An aspartate, surrounded by other acidic side chains on a helical surface, marked the site on this target, an HPt domain-containing protein from the Acinetobacter calcoaceticus/baumannii complex. The binder was a nanobody (VHH). All structures and effects described here were computed, with each design judged at its modelled interface, and none was measured.

Target sequence: MYKDFIINQIESSIKNMEDALSLDSKFNQQRQLNETMHYAKGLVTGLGLANVIDLNEYKMYIEDISDQHSALLEKIASNVLGKV

Starting nanobody: EVQLVESGGGLVQPGGSLRLSCAASGFTFSDYAMSWVRQAPGKGLEWVSYITRYTGFTNYADSVKGRFTISRDNSKNTLYLQMNSLRAEDTASYYCARAVGGITGLDVWGQGTLVTVSS

Predicted starting complex, target first:
């Protein structure tokens, strides 16, 4: 299995988290965001356990997924700074 | 000591472009997600863009999406904001900030760089 294909699958799963913002309510947006985050983390964890990615790659992707989740969650929620 | 210094602001015509830079020092830049935030004269803070620490996934406010591009160069400890198709409403002081918890968890701020979009 080519490493490039694996990297593309991981990055696509993280990019798919953004799709939650297109839904029609905050409830549906938060639900979809959490579901896609768990899918991305599950994929990265499974690849790490299968030794397809190493520990450093695993940590790198988990941290980026967490960063992206925090940013998108806050974008969904109304707040003083980020009313977009 | 932890420091962020913005540069690249100035006067530009509507439709023009500018590239802002933010030089980071005193911390491991590659360990942090980063944001740009702006403040128009007499207005509150508006979050502009966010970039994740390692692979550089990006997020944008709807008001700038498609026109602005956030990027980072971890080897140079520098954050960038490429601003294209500038409009009068983009006039603001632009701040880079180190993120520790989402868009509003910003613990270190630069002093800002002024962008004026005027014909």
């Amino acid at each position: 299995m080519y490493k490039d294909f694996i990297i593309n699958q991981i990055e696509s799963s993280i990019k798919n988290m953004e799709d939650a913002l297109s839904l029609d309510s905050k409830f549906n947006q938060q639900r979809q965001l959490n579901e896609t985050m768990h899918y991305a983390k599950g994929l990265v964890t499974g690849l790490g356990l299968a030794n397809v990615i190493d520990l450093n790659e695993y940590k790198m992707y988990i941290e980026d997924i967490s960063d992206q989740h925090s940013a998108l969650l806050e974008k969904i929620a109304s707040n003083v700074l980020g009313k977009v | 000591e932890v420091q962020l210094v913005e540069s690249g602001g100035g006067l530009v015509q509507p439709g023009g472009s500018l590239r802002l830079s933010c030089a980071a020092s005193g911390f491991t830049f590659s360990d942090y997600a980063m944001s740009w935030v702006r403040q128009a004269p007499g207005k509150g803070l508006e979050w502009v863009s966010y970039i994740t620490r390692y692979t550089g996934f990006t997020n944008y406010a709807d008001s700038v999406k498609g026109r602005f591009t956030i990027s980072r160069d971890n080897s140079k400890n520098t954050l960038y904001l490429q601003m294209n198709s500038l409009r009068a409403e983009d006039t603001a002081s632009y701040y880079c900030a180190r993120a520790v918890g989402g868009i509003t968890g910003l613990d270190v701020w630069g002093q800002g760089t002024l962008v004026t979009v005027s014909s």

Numbering runs sequentially along each chain and follows no antibody scheme. The aspartate was target D64. The binder's CDR2 lay over it and the nearby target residues M60, Y61, E63, D67 and Q68, reaching across to E11 and I14. CDR3 met target A71 and E74, and the framework touched target K75. Each variant was made from the best design so far, called the reference, and compared with it.

Y54D was expected to weaken binding. The CDR2 tyrosine had rested against target M60, E63 and D64, with its backbone hydrogen-bonded to D64. The variant could not be placed reliably, plausibly because it brought a carboxylate up to two acidic residues.

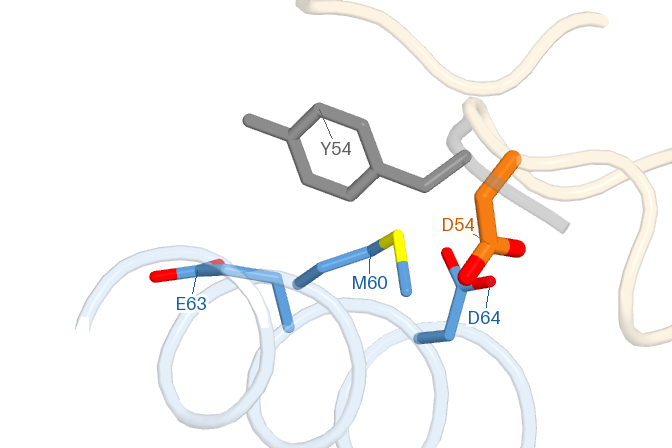
Y54D overlaid on the earlier pose near target M60, E63 and D64, with the old side chain gray, the new one orange and target residues blue. Here and below, any dashes link polar atoms that lie close in one sampled model; the description keeps to bonds found in a majority of the models.

With Y54N, the binder's predicted hold on the target tightened. Asparagine kept contact with target M60 and D64, including the backbone bond to D64, and added hydrogen bonds to E63 and the M60 backbone. Binder T55 lost contact with target Y61. An amide is about the size of aspartate but is neutral and donates hydrogen bonds, which probably suited this acidic spot. The variant became the reference.

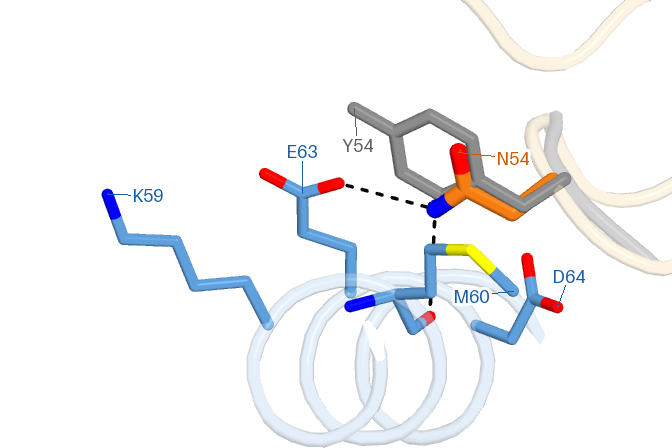
Y54N beside target M60, E63 and D64.

The T104F variant lost much of its predicted affinity. This CDR3 threonine had lain against target E74 and hydrogen-bonded to it through both backbone and side chain. Phenylalanine gave no dependable pose, perhaps because a large nonpolar ring made a poor partner for the glutamate.

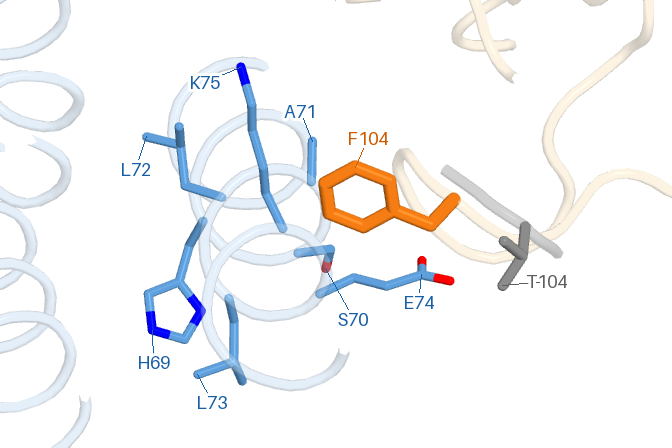
T104F overlaid on the earlier pose, with target residues H69 to K75.

What T55D did to modelled binding was weaken it sharply. In CDR2, the threonine's hydroxyl and backbone had both bonded to target D64. The variant's position was uncertain, and repulsion between the new aspartate and D64 was a likely cause.

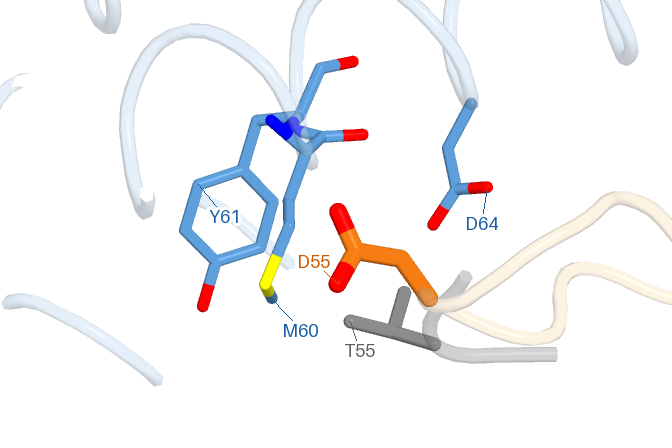
T55D overlaid on the earlier pose near target M60, Y61 and D64.

G56E appeared highly detrimental to predicted binding. The CDR2 glycine had only grazed target D64, and no reliable pose emerged with glutamate. The charge may have been unwelcome, or the loop may have needed glycine's small size and backbone freedom.

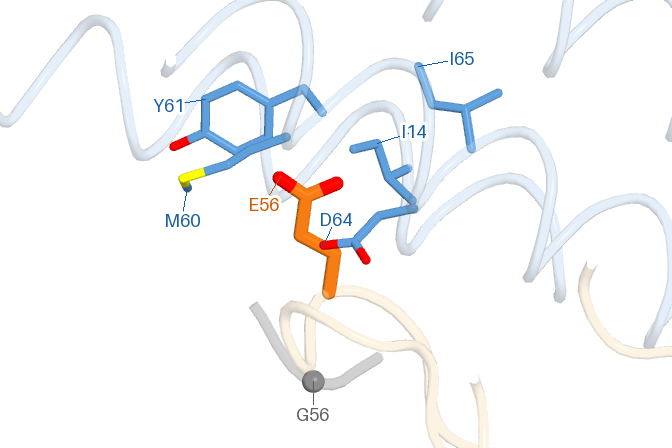
G56E overlaid on the earlier pose near target I14, Y61 and D64.

T104I was expected to weaken binding greatly. Isoleucine is branched like threonine but lacks the hydroxyl that had bonded to target E74, and the complex could not be modelled with confidence. Together with T104F, this suggested that a purely nonpolar side chain fitted badly beside that glutamate.

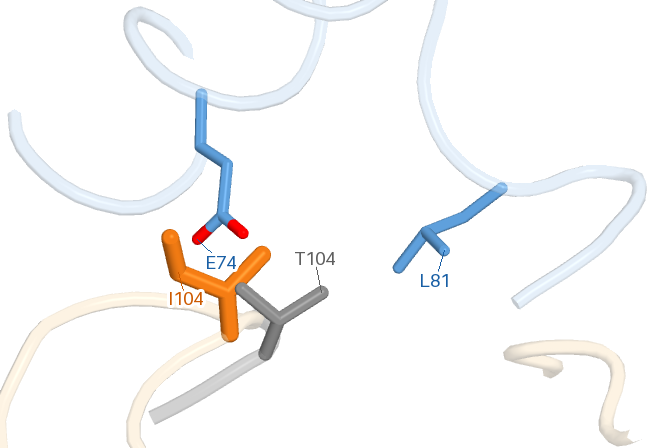
T104I overlaid on the earlier pose near target E74 and L81.

With N59S, the modelled hold on the target loosened. The asparagine, at the end of CDR2, had hydrogen-bonded to target Q68. Serine left the pose in doubt and, although polar, may have been too short to make the same bond.

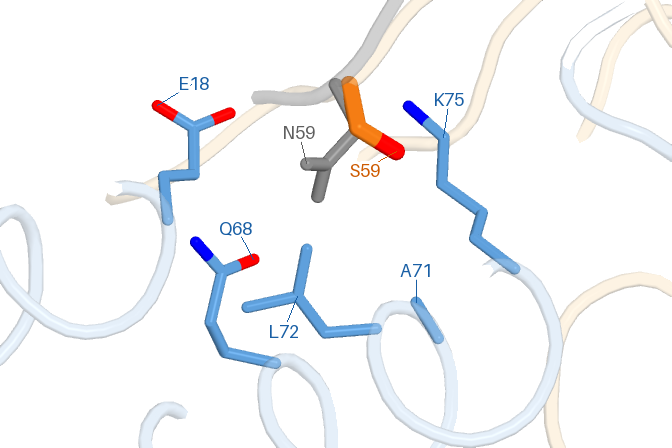
N59S near target Q68, A71 and K75.

The F57S variant suffered a large loss of predicted affinity. This CDR2 phenylalanine had spanned target E11, I14 and D64. Serine yielded no trustworthy pose, presumably because it could cover little of the surface that the ring had buried.

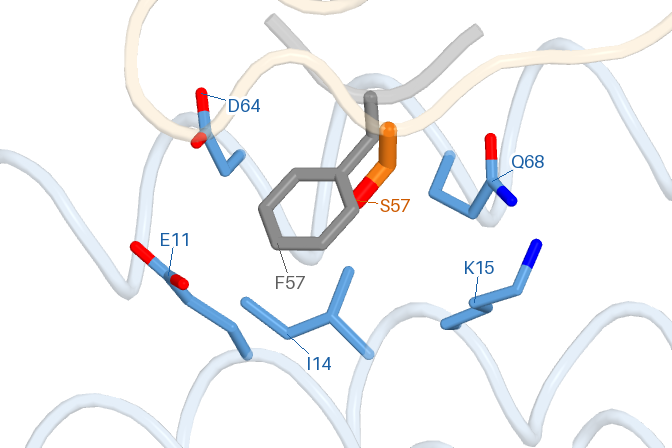
F57S near target E11, I14 and D64.

F57L also weakened modelled binding severely, and again the binder's placement was uncertain. Leucine kept the position hydrophobic, so the fit against target E11, I14 and D64 seemed to depend on the size or flat shape of the ring as well.

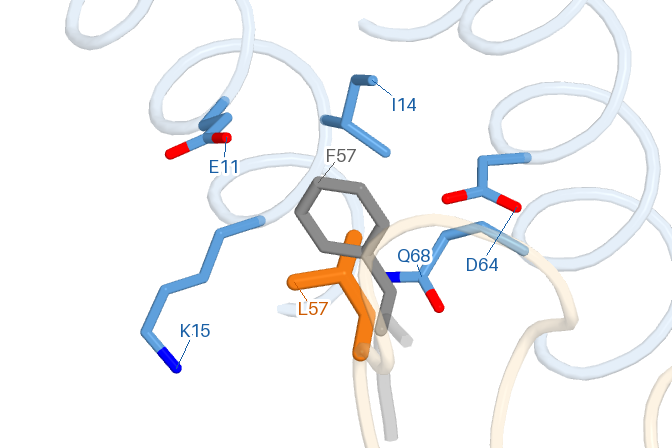
F57L near target E11, I14 and D64.

G56H appeared strongly detrimental to computed binding. Histidine replaced the glycine's faint contact with target D64 and gave no convincing pose. Since it carries no negative charge, crowding or loop strain explained both mutations at this position better than repulsion alone.

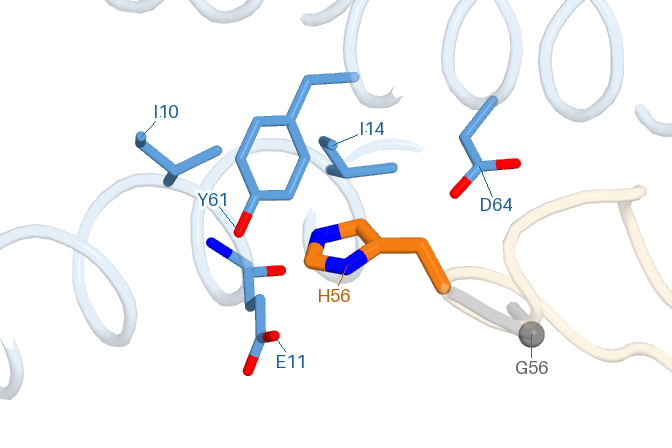
G56H overlaid on the earlier pose near target E11, I14, Y61 and D64.

F57Y was expected to weaken binding substantially. It added only a hydroxyl to the ring lying against target E11, I14 and D64, yet no dependable pose remained. The contacts did not reveal why, although a snug fit with no room for a polar tip was possible.

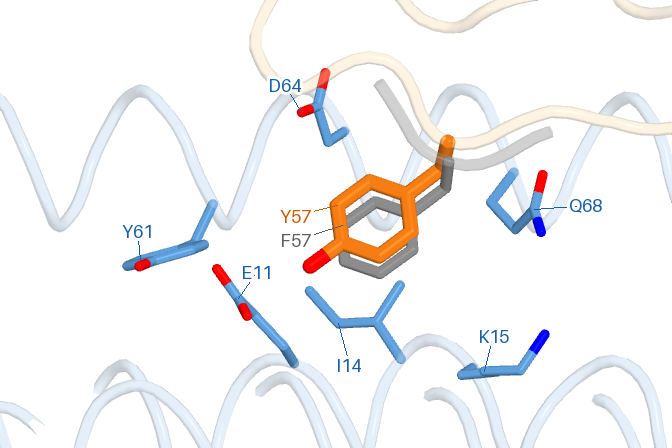
F57Y near target E11, I14, Y61 and D64.

With T55I, the predicted hold on the target tightened markedly. Isoleucine gave up the hydroxyl's bond to target D64, kept the backbone bond, and settled against E11, Y61 and D64. Binder N54 no longer nestled against D64. Covering the Y61 ring and the carbon portions of nearby side chains was apparently worth more than the lost polar contact. This variant became the reference.

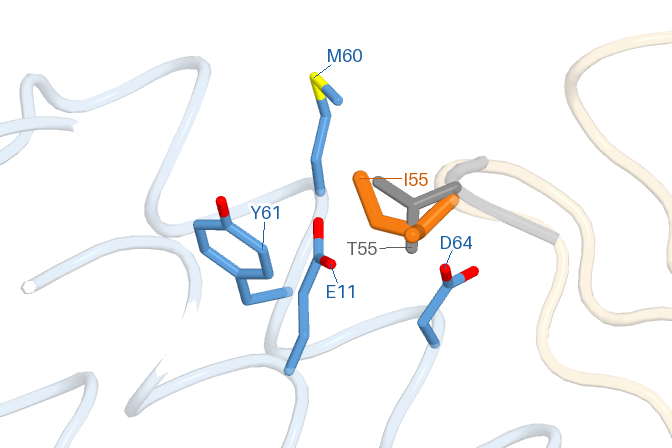
T55I among target E11, M60, Y61 and D64.

The N59D variant lost a great deal of predicted affinity. Aspartate exchanged the hydrogen bond to target Q68 for a salt bridge with K75, and binder N54 regained its close contact with D64. The new ion pair did not compensate, so, as with N59S, the amide's link to Q68 seemed to matter. Extra negative charge near an acidic surface may also have hurt.

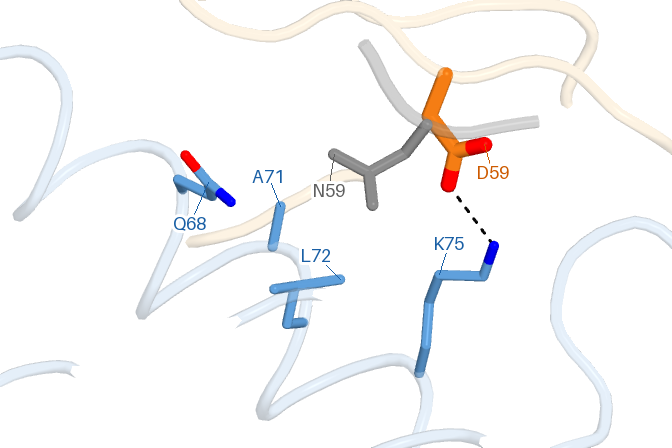
N59D near target Q68 and K75.

I55Y/T104K weakened modelled binding drastically. The binder shifted, and neither new residue held a consistent contact with the target. Position 55 lost its grip on target E11, Y61 and D64, and position 104 lost its bonds to E74. With both mutations made together, neither could be blamed alone.

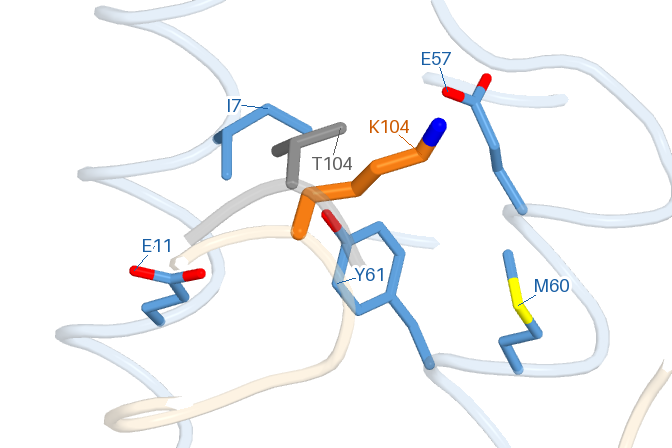
T104K in the I55Y/T104K variant, with the old binder overlaid on the new pose and target I7, E11, E57, M60 and Y61 drawn.

I103F/T104K appeared beneficial to predicted binding. In CDR3, phenylalanine lay against target A71, E74 and K75 as isoleucine had, and kept the backbone bond to E74. Lysine lost threonine's side-chain bond to E74 but retained the backbone bond and close contact. Binder A33 in CDR1 also came against target D67. The ring may have covered the helix more fully, and a positive charge may have suited E74, although no salt bridge was seen. Their contributions could not be separated, and both were carried into the new reference.

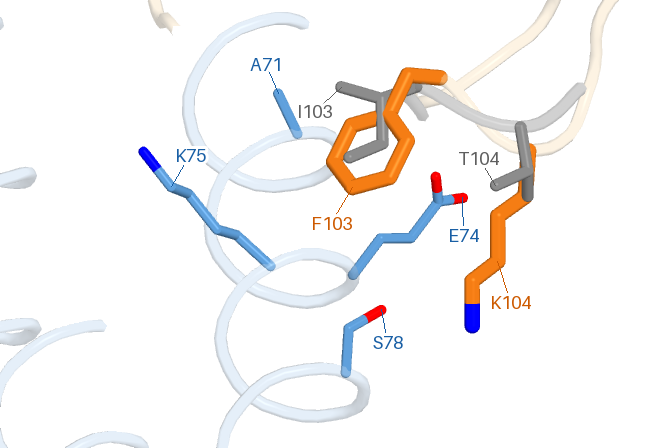
I103F/T104K beside target A71, E74, K75 and S78.

N54F was expected to weaken binding. The ring kept contact with target M60 and the backbone bond to D64, but the amide's bonds to E63 and the M60 backbone disappeared. Binder R53 gained a salt bridge with target E63 and binder I55 touched target E11, without making up the difference. This supported the idea that position 54 was best filled by a small, neutral hydrogen-bond donor.

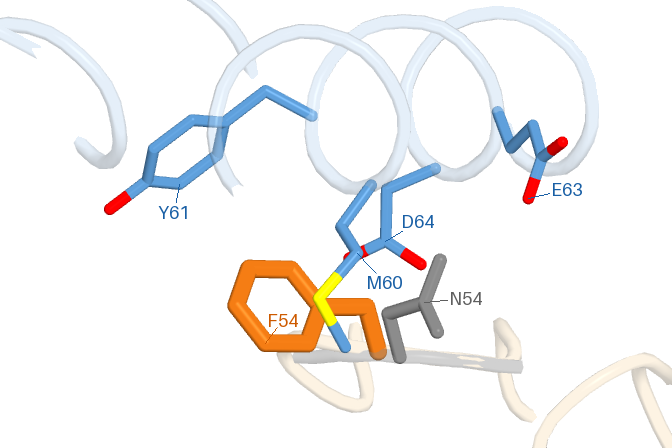
N54F beside target M60, E63 and D64.

With I55Y, the predicted hold on the target was essentially unchanged. In the reference, isoleucine now lay against target M60, Y61 and D64 with its backbone bonded to D64, and tyrosine did the same. Binder framework residue K65 gained a salt bridge with target E18, to no clear benefit. Tyrosine was therefore tolerated in this background, which suggested that the I55Y/T104K result depended on the surrounding sequence. The reference kept isoleucine.

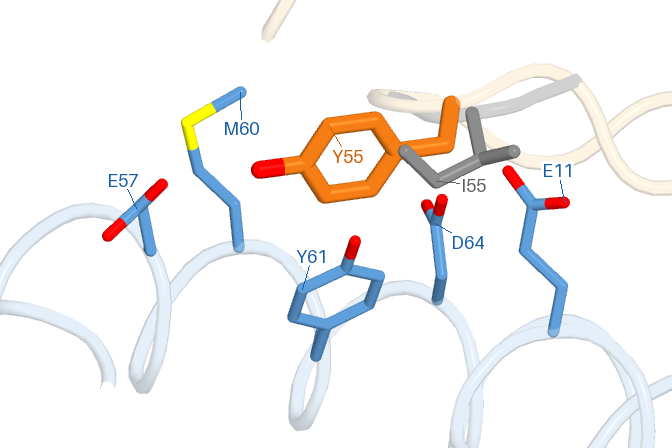
I55Y beside target M60, Y61 and D64.

The G101H/G102M variant lost much of its modelled affinity. Both CDR3 glycines had brushed target S70, and G102 had also skimmed A71 and E74. No reliable pose was found. Larger side chains may have crowded the helix or reshaped the loop, but the effect could not be assigned to either mutation.

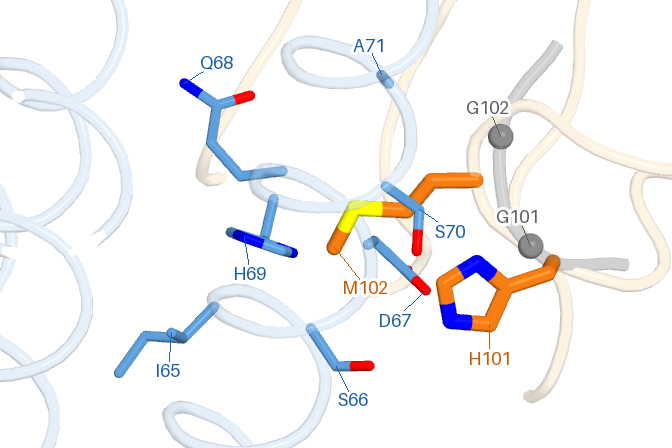
G101H/G102M overlaid on the earlier pose, with target residues I65 to A71.

What R53Y did to predicted binding was weaken it greatly. The CDR2 arginine had formed a salt bridge with target D67 and leaned against E63, while its backbone bonded to D64 and D67. Tyrosine left the pose unresolved, probably because it removed a positive charge that complemented this cluster of acids.

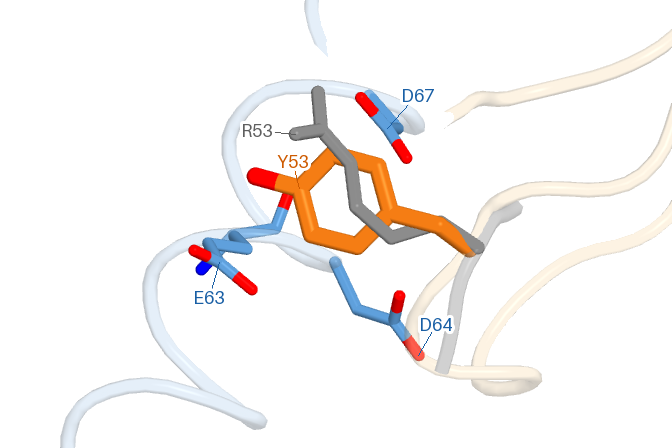
R53Y overlaid on the earlier pose near target E63, D64 and D67.

The best design overall was Y54N/T55I/I103F/T104K. It was predicted to bind far better than the starting nanobody, and its interface was modelled with confidence.

Final nanobody: EVQLVESGGGLVQPGGSLRLSCAASGFTFSDYAMSWVRQAPGKGLEWVSYITRNIGFTNYADSVKGRFTISRDNSKNTLYLQMNSLRAEDTASYYCARAVGGFKGLDVWGQGTLVTVSS

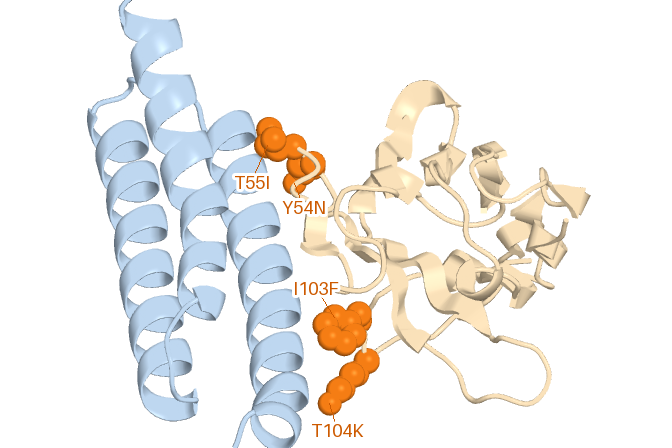
The final complex, with the target pale blue, the binder pale orange and side chains that differ from the start shown as orange spheres.

The predictions favored a binder whose CDR2 wrapped around target D64, bonding to it through the side chain of T52 and the backbone of positions 53 to 55. In that loop they favored arginine at 53 for target D67, and a neutral amide at 54 for target E63 and the M60 backbone. Position 55 did best with a sizeable uncharged side chain over target M60 and Y61, either isoleucine or, in the final background, tyrosine. No tested replacement matched glycine at 56, phenylalanine at 57 against target E11 and I14, or asparagine at 59 against target Q68.

Farther along the helix, binder Y50 met target D67 and A71, and binder W47 and Y60 held target K75. Binder K65 also sat near K75, a like-charge pairing that was never tested. In CDR3, the predictions favored a hydrophobic residue at 103 over target A71 and a polar or basic one at 104 beside target E74, with both backbones bonded to E74. Phenylalanine and lysine were the best pair tried.

The modelled results argued against acidic side chains at binder positions 54, 55, 56 and 59, even where one made a salt bridge. They also disfavored aromatic rings at 53 and 54, purely nonpolar residues at 104, and added bulk at glycine 56 or at glycines 101 and 102 together.